Target, a CARD domain-containing protein from Fundulus heteroclitus: ITRVSADEQLREHRTKIIDGISEPVLKSLLDKLLEIEVLSDAEREEIEKEKTRGDKARVLVDMVRRKGNDASSDMIHLLTELDPFFSEHLGLM

Starting binder, a nanobody (VHH): QVQLVESGGGLVQPGRSLRLSCAASGYIDRYYAWAWYRQAPGKQRELVASITVDDITNYADSVKGRFTISRDNGKNTVYLQMNSLKPEDTAVYYCNVGARRYWGQGTQVTVSS

Structure prediction before any mutation:
Amino acid sequence: ITRVSADEQLREHRTKIIDGISEPVLKSLLDKLLEIEVLSDAEREEIEKEKTRGDKARVLVDMVRRKGNDASSDMIHLLTELDPFFSEHLGLM
Amino acid sequence: QVQLVESGGGLVQPGRSLRLSCAASGYIDRYYAWAWYRQAPGKQRELVASITVDDITNYADSVKGRFTISRDNGKNTVYLQMNSLKPEDTAVYYCNVGARRYWGQGTQVTVSS
């Protein structure tokens, strides 16, 4: 198996995710990541402190990537369910 | 295990309408996206329309304003209303649930004089 790990996928696509994720998708992603306990309440609050969608997305991507492969895989899967067009554009599917 | 059954395809003249249906058997996670893809002869399969959690819809540029995706959660069914059909809409249309997880067998849509 030679596929790039999920956390490396987030690193490779970091800028595109930050620039392209929509506000509604970001909100749903945060809600679901909290529900499945990839994020804690404190981490959700840290992300929400950022003023712009882009800055919130930046903190989120970096936080999840640093949590490792399983967390990153969960985020990628959720993104493909929340925004199939965006995910296909990125090649995440 | 989930099975998807498409219906509603056929041969129609340009400018006419068709409505595709896709019924799912089995449990579908509410967060799974429902989508329609199509594949014309000699072309790659393309995403045509999606409906996601909270009924957020999106469309390929080539079909915006002509196609409408909708679903009936009570019937576990997604629809594609295709208006003002053009010859370039000719393709096999596939129902998809769960980001490529579950696929229907496809239904042929042919738009020709």

The site was a largely helical surface around the target's Thr80 to Glu88. In the starting design, the binder's CDR1 residues Tyr32 and Ala33 lay against target Glu81, with Ala33 making a backbone hydrogen bond. Framework Leu47 and CDR2 residues Ser50 and Asn58 gathered around target Pro84 and Phe85, while CDR3 reached target Thr80 and Met93. Nanobody positions are numbered sequentially along the chain.

All structures and outcomes here are predictions, and none was checked by experiment. Each candidate was made from the best design so far, called the baseline, and compared with it.

## Candidate 1: position 100

For arginine 100 to threonine, in CDR3, the predicted call was no difference. The arginine had rested against target Met93, whereas the shorter threonine found no lasting partner. Elsewhere, binder Thr52 met target Leu82. The Met93 contact seemed dispensable, and the baseline stayed as it was.

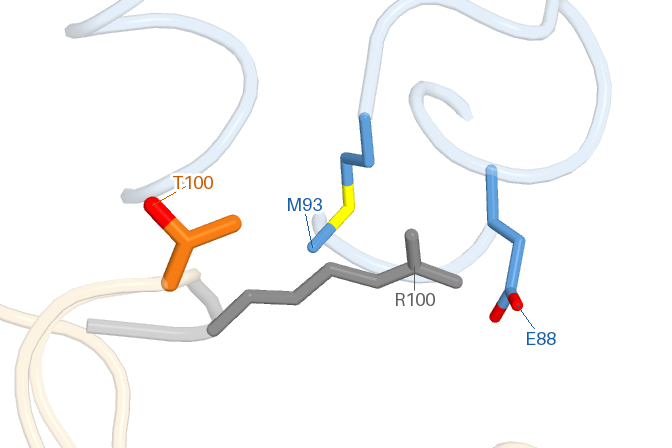
Arginine 100 to threonine with target Glu88 and Met93, the old side chain in gray, the new one in orange and target residues in blue. Here and below, any dashes link polar atoms that lie close in one sampled model; the text counts only contacts that most of the models share.

## Candidate 2: position 99

With alanine 99 to threonine, predicted binding came out weaker than for the baseline. The CDR3 alanine had simply leaned on target Thr80. Threonine kept that contact and added hydrogen bonds to the Thr80 backbone and to target Glu81. These apparent gains did not explain the loss, and the edit was dropped.

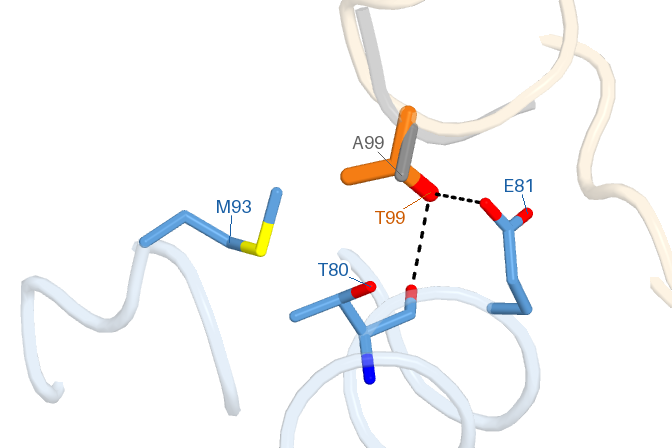
Alanine 99 to threonine, with target Thr80, Glu81 and Met93.

## Candidate 3: position 59

If tyrosine 59 was changed to aspartate, the binder was expected to bind about equally well. Both side chains only grazed target Phe85, so this CDR2 position probably lay too far out for its chemistry to matter. Binder Thr52 and Ala60 picked up contacts with target Leu82 and Phe85, respectively, without evident benefit. The baseline was unchanged.

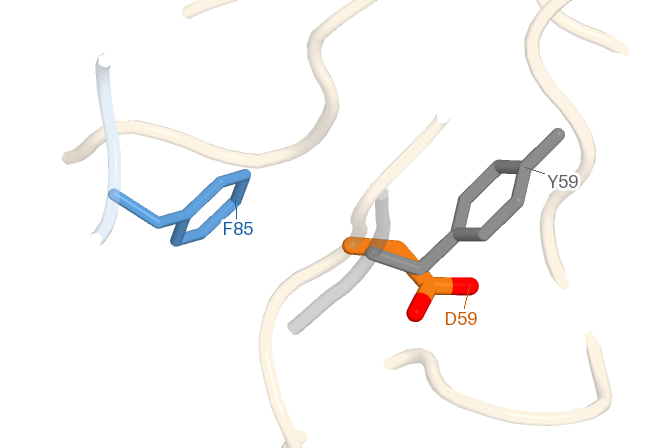
Tyrosine 59 to aspartate, with target Phe85.

## Candidate 4: position 31

Tyrosine 31 to glutamine, in CDR1, was predicted to enhance affinity. The tyrosine had only skimmed target Lys32, Glu81 and Leu82. Glutamine settled against target Ser28 and Lys32 and hydrogen-bonded to target Ser28 and Asp31. A flexible amide, able both to donate and to accept hydrogen bonds, apparently suited this polar stretch of helix. This became the baseline.

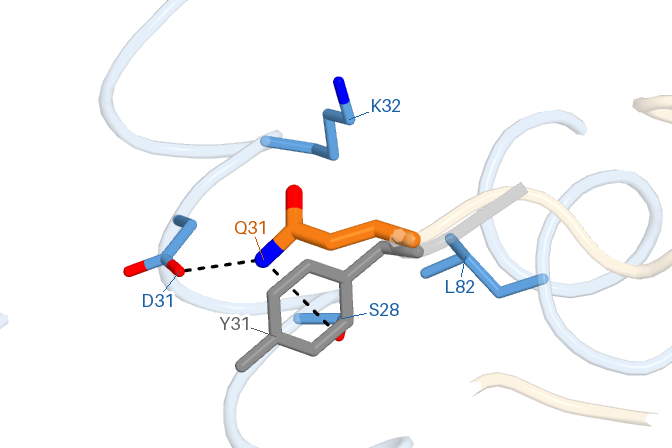
Tyrosine 31 to glutamine, with target Ser28, Asp31, Lys32 and Leu82, the old binder superposed on the new pose.

## Candidate 5: positions 54, 59 and 100

Aspartate 54 to asparagine, tyrosine 59 to asparagine and arginine 100 to leucine together seemed to hurt modelled binding. The pose shifted. Binder residue 54 left target Pro24 and only brushed Ser28, residue 59 remained marginal, and residue 100 traded a glancing contact with target His77 for one with Met93.

Binder Ala33 gained a backbone hydrogen bond to target Glu81, but binder Asp29 lost its salt bridge to target Lys32, and binder Gln31 let go of target Ser28. Those CDR1 losses may have been the cost, though no single edit could be blamed. None was kept.

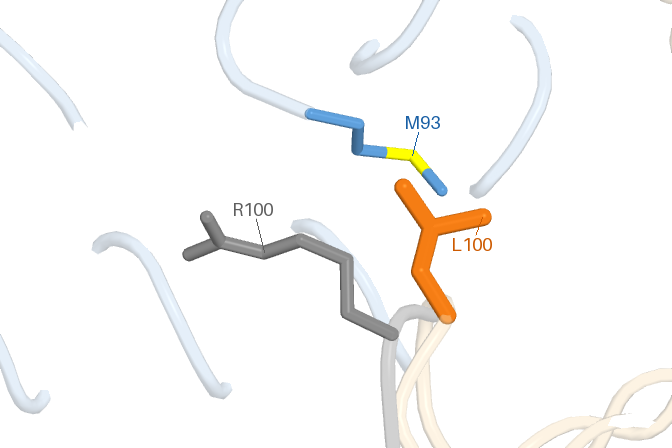
Arginine 100 to leucine, with target Met93, the old binder superposed on the new pose.

## Candidate 6: positions 29, 98 and 100

The model indicated that aspartate 29 to glutamine, glycine 98 to lysine and arginine 100 to serine greatly weakened the interface. The binder could no longer be placed reliably. Of the replaced residues, only Asp29 had made a firm contact, its salt bridge to target Lys32. Losing that charge was a plausible cause, but the edits were not separated, and all were discarded.

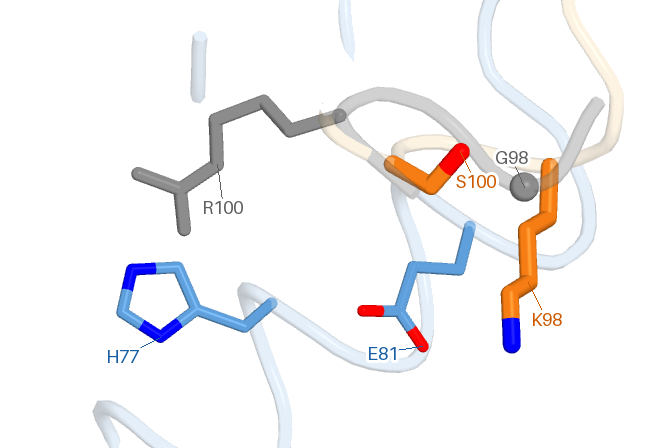
Arginine 100 to serine and glycine 98 to lysine, with target His77 and Glu81, the variant superposed on the earlier pose.

## Candidate 7: positions 58, 98 and 99

For asparagine 58 to histidine, glycine 98 to arginine and alanine 99 to threonine, the predicted call was better. Histidine stayed against target Phe85, as asparagine had. Where glycine had hardly reached target Glu81, arginine lay along it and formed a salt bridge, taking over from binder Arg101. Threonine hydrogen-bonded to target Thr80, backbone included, and binder Tyr32 gained contact with target Leu82.

Thr99 had been unfavorable alone, so either its value depended on its neighbors or the other edits outweighed it. All three entered the new baseline.

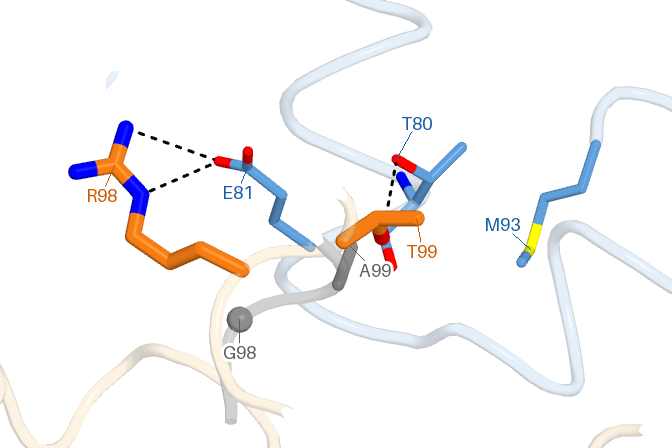
Alanine 99 to threonine and glycine 98 to arginine, with target Thr80, Glu81 and Met93.

## Candidate 8: position 32

With tyrosine 32 to proline, predicted binding came out far weaker, and no dependable pose emerged. The CDR1 tyrosine had spanned target Lys32, Glu81 and Leu82, linking two parts of the site. Proline could hardly cover that surface and may also have distorted the loop. Tyrosine stayed.

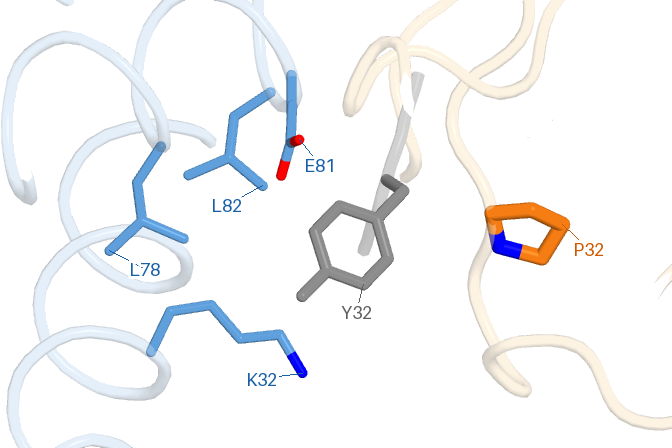
Tyrosine 32 to proline, with target Lys32, Leu78, Glu81 and Leu82, the variant superposed on the earlier pose.

## Candidate 9: position 58

If histidine 58 was changed to methionine, the binder was expected to bind far worse. The histidine had rested on target Phe85, and with methionine the binder's placement became uncertain. Asparagine had also served here, so a compact, flat, polar group may fit better than a flexible hydrophobic chain. The size of the loss was hard to explain from that contact alone. Histidine was retained.

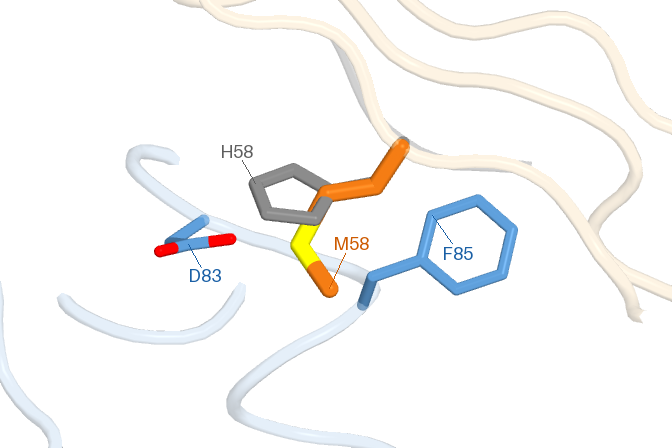
Histidine 58 to methionine, with target Asp83 and Phe85, the variant superposed on the earlier pose.

## Candidate 10: position 31

Glutamine 31 back to tyrosine was predicted to reduce affinity. The ring still touched target Ser28, but the glutamine's hydrogen bonds to target Ser28, Asp31 and Lys32 were gone. Glutamine had now been preferred in two backgrounds, probably for its hydrogen bonding, and it remained in the baseline.

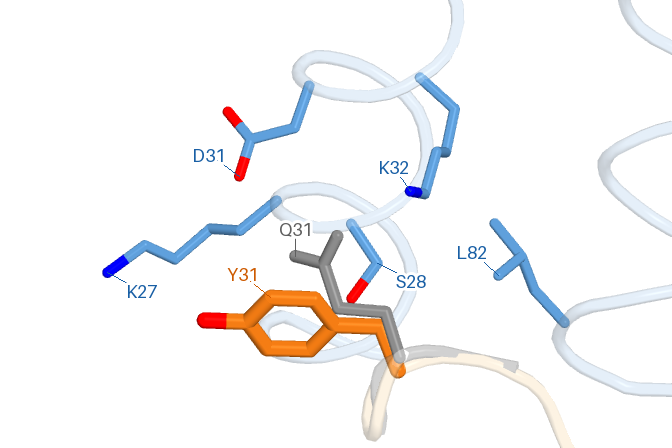
Glutamine 31 to tyrosine, with target Lys27, Ser28, Asp31, Lys32 and Leu82.

## Candidate 11: position 32

Tyrosine 32 to aspartate seemed to hurt modelled binding severely, leaving no trustworthy pose. Aspartate might in principle have paired with target Lys32, but it removed the broad ring and put a negative charge near target Glu81. Since proline had fared similarly, the missing ring was the simpler explanation. The edit was rejected.

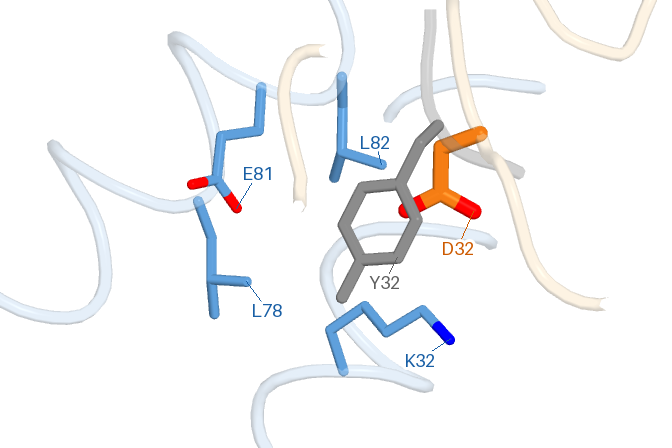
Tyrosine 32 to aspartate, with target Lys32, Leu78, Glu81 and Leu82, the variant superposed on the earlier pose.

## Candidate 12: positions 53, 98 and 99

The model indicated that valine 53 to proline, arginine 98 to glycine and threonine 99 to alanine sharply weakened the interface. Proline gave up the CDR2 valine's hold on target Pro24 and Val25. Glycine lost the salt bridge to target Glu81, which binder Arg101 resumed, and alanine touched target Thr80 and Glu81 without the threonine's hydrogen bonds.

Binder Gln31 also lost its hydrogen bond to target Ser28, while binder Tyr32 and Thr52 parted from target Leu82 and Asp83. With damage so widespread, the blame could not be divided, and the baseline stood.

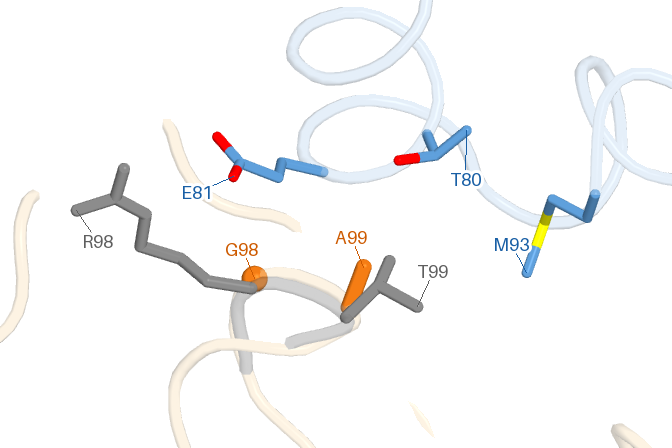
Threonine 99 to alanine and arginine 98 to glycine, with target Thr80, Glu81 and Met93.

## Candidate 13: position 29

For aspartate 29 to isoleucine, the predicted call was far worse. The salt bridge to target Lys32 disappeared, and isoleucine made no sustained contact in its place. Binder Gln31 also lost its hydrogen bonds to target Ser28 and Asp31, suggesting that the charge pair helped hold CDR1 against the helix. Aspartate stayed.

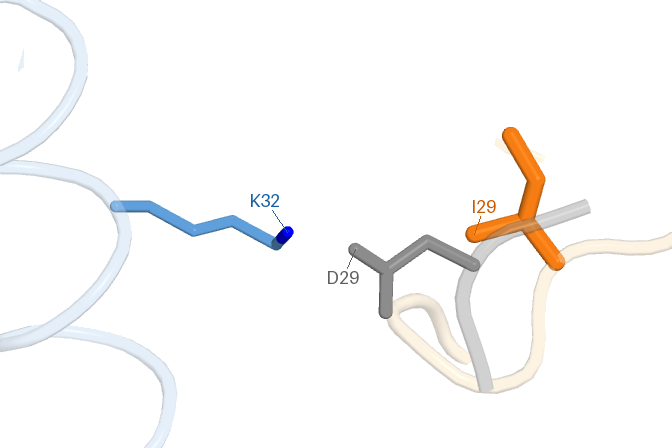
Aspartate 29 to isoleucine, with target Lys32.

## Candidate 14: positions 29, 52 and 99

With aspartate 29 to tryptophan, threonine 52 to aspartate and threonine 99 to glycine, predicted binding came out far weaker. No reliable complex was modelled. The edits removed the partner for target Lys32, put an acid where threonine had met target Asp83, and took away the hydroxyl near target Thr80. Any of these could have contributed, and none was carried forward.

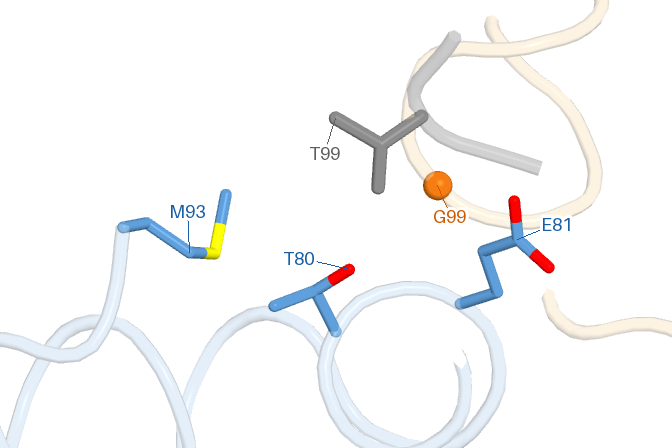
Threonine 99 to glycine, with target Thr80, Glu81 and Met93, the variant superposed on the earlier pose.

## Candidate 15: position 32

If tyrosine 32 was changed to asparagine, the binder was expected to bind much worse, and its pose was again unresolved. Asparagine carries neither aspartate's charge nor proline's backbone constraint. What all three lacked was a large ring to spread across target Lys32, Glu81 and Leu82, which strengthened that explanation. The baseline kept tyrosine.

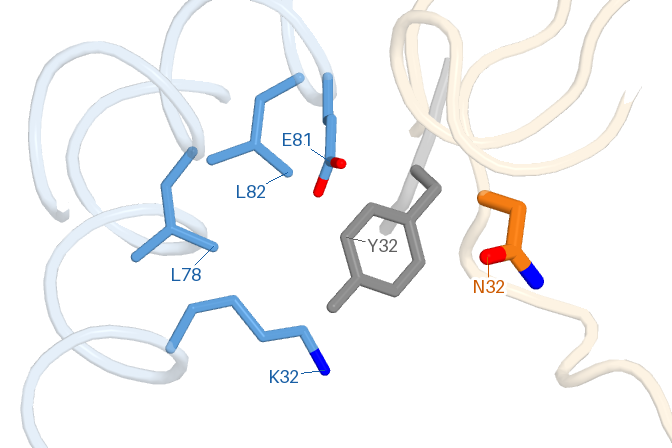
Tyrosine 32 to asparagine, with target Lys32, Leu78, Glu81 and Leu82, the variant superposed on the earlier pose.

## Candidate 16: position 98

Arginine 98 to threonine was predicted to reduce affinity greatly. The short, neutral side chain scarcely reached target Glu81, and the salt bridge was lost. Binder Thr99 also lost its hydrogen bonds to target Thr80, and binder Val53 slipped off target Val25. This single edit showed how much the modelled interface depended on Arg98, which probably steadied its neighbor as well. Arginine was retained.

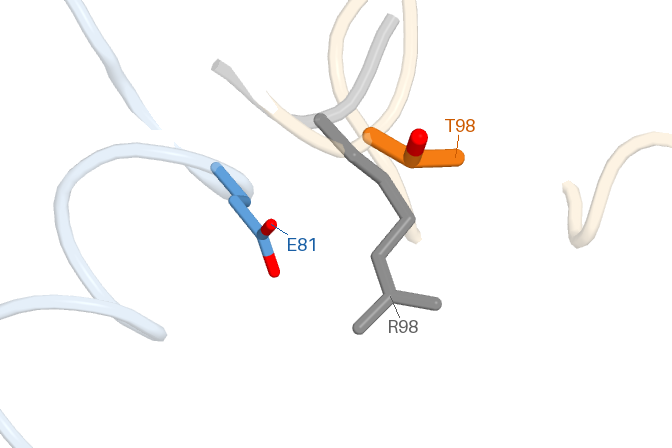
Arginine 98 to threonine, with target Glu81.

## Candidate 17: position 59

Tyrosine 59 to isoleucine seemed not to matter for modelled binding. Like tyrosine and aspartate, isoleucine only brushed target Phe85. Aromatic, acidic and aliphatic side chains had thus fared alike, as expected at the rim of an interface. The baseline was unchanged.

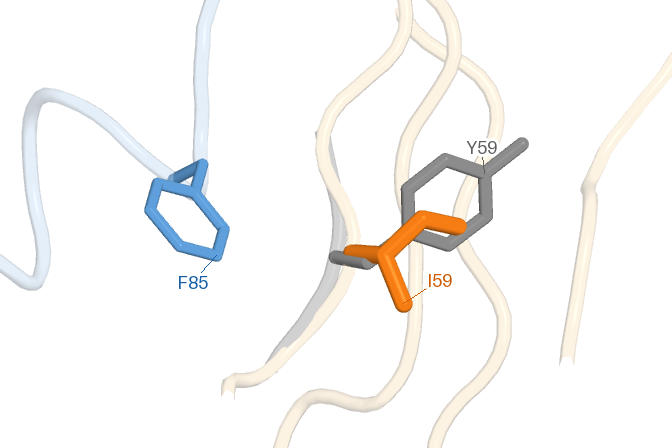
Tyrosine 59 to isoleucine, with target Phe85.

## Candidate 18: position 52

The model indicated that threonine 52 to glutamine, in CDR2, strengthened the interface. Threonine had merely rested against target Asp83. Glutamine kept the contact and added a hydrogen bond, presumably because its longer side chain brought a neutral donor within reach. Binder Arg100 also gained a hydrogen bond to target His77, while binder Ala33 lost contact with target Leu82. This became the baseline.

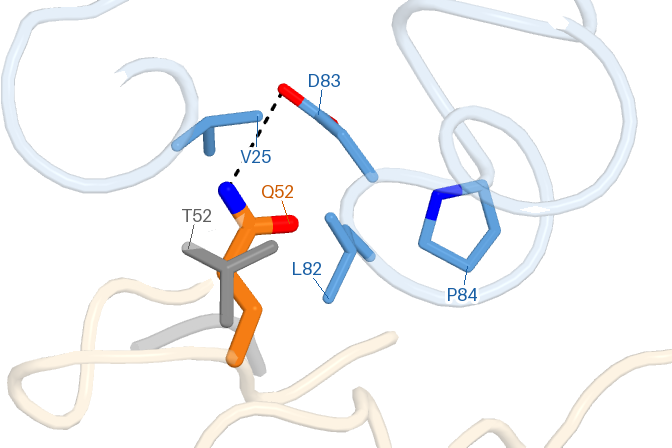
Threonine 52 to glutamine, with target Val25, Leu82, Asp83 and Pro84.

## Candidate 19: position 53

For valine 53 to tryptophan, the predicted call was worse. Tryptophan hydrogen-bonded to target Ser28 but abandoned the valine's hydrophobic contacts with target Pro24 and Val25. Binder Gln52 came away from target Asp83, and binder Tyr32 from target Leu82. The bulky ring probably disturbed the fit of its neighbors, and valine stayed.

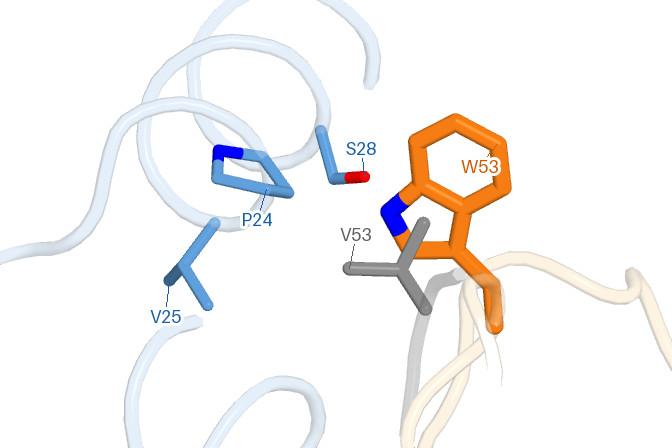
Valine 53 to tryptophan, with target Pro24, Val25 and Ser28.

## The final design and what the target favors

The best design was candidate 18: QVQLVESGGGLVQPGRSLRLSCAASGYIDRQYAWAWYRQAPGKQRELVASIQVDDITHYADSVKGRFTISRDNGKNTVYLQMNSLKPEDTAVYYCNVRTRRYWGQGTQVTVSS

It carried tyrosine 31 to glutamine, threonine 52 to glutamine, asparagine 58 to histidine, glycine 98 to arginine and alanine 99 to threonine. It was predicted to bind far better than the starting nanobody, with a confidently modelled interface.

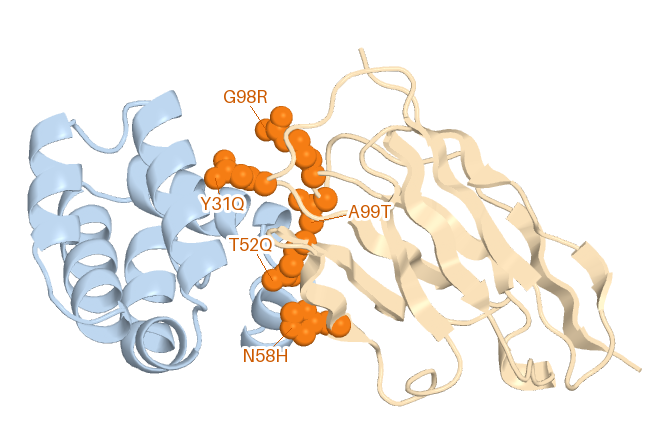
The whole final complex, with the target in pale blue, the binder in pale orange and the side chains that differ from the start as orange spheres.

In CDR1, the predictions favored an acid at 29 for target Lys32, a glutamine at 31 for target Ser28 and Asp31, and a large aromatic ring at 32 across target Lys32, Glu81 and Leu82. In CDR3, they favored arginine at 98 to pair with target Glu81. Threonine at 99 hydrogen-bonded to target Thr80, but appeared in an improved design only alongside Arg98 and His58.

In CDR2, the predictions favored a neutral hydrogen-bond donor at 52 for target Asp83, a small hydrophobic side chain at 53 for target Pro24 and Val25, and a flat polar group at 58 against target Phe85. Binder Ala33, Leu47 and Ser50 completed the surface over target Glu81, Pro84 and Phe85, though they were never varied. Position 59 was tolerant, as was 100 in the starting design.

The predictions argued against removing the charge at 29 or 98, shrinking 32, placing a bulky ring at 31 or 53, and using methionine at 58. An added hydrogen bond did not by itself mean better predicted binding, and it was a poor trade when neighboring contacts were lost.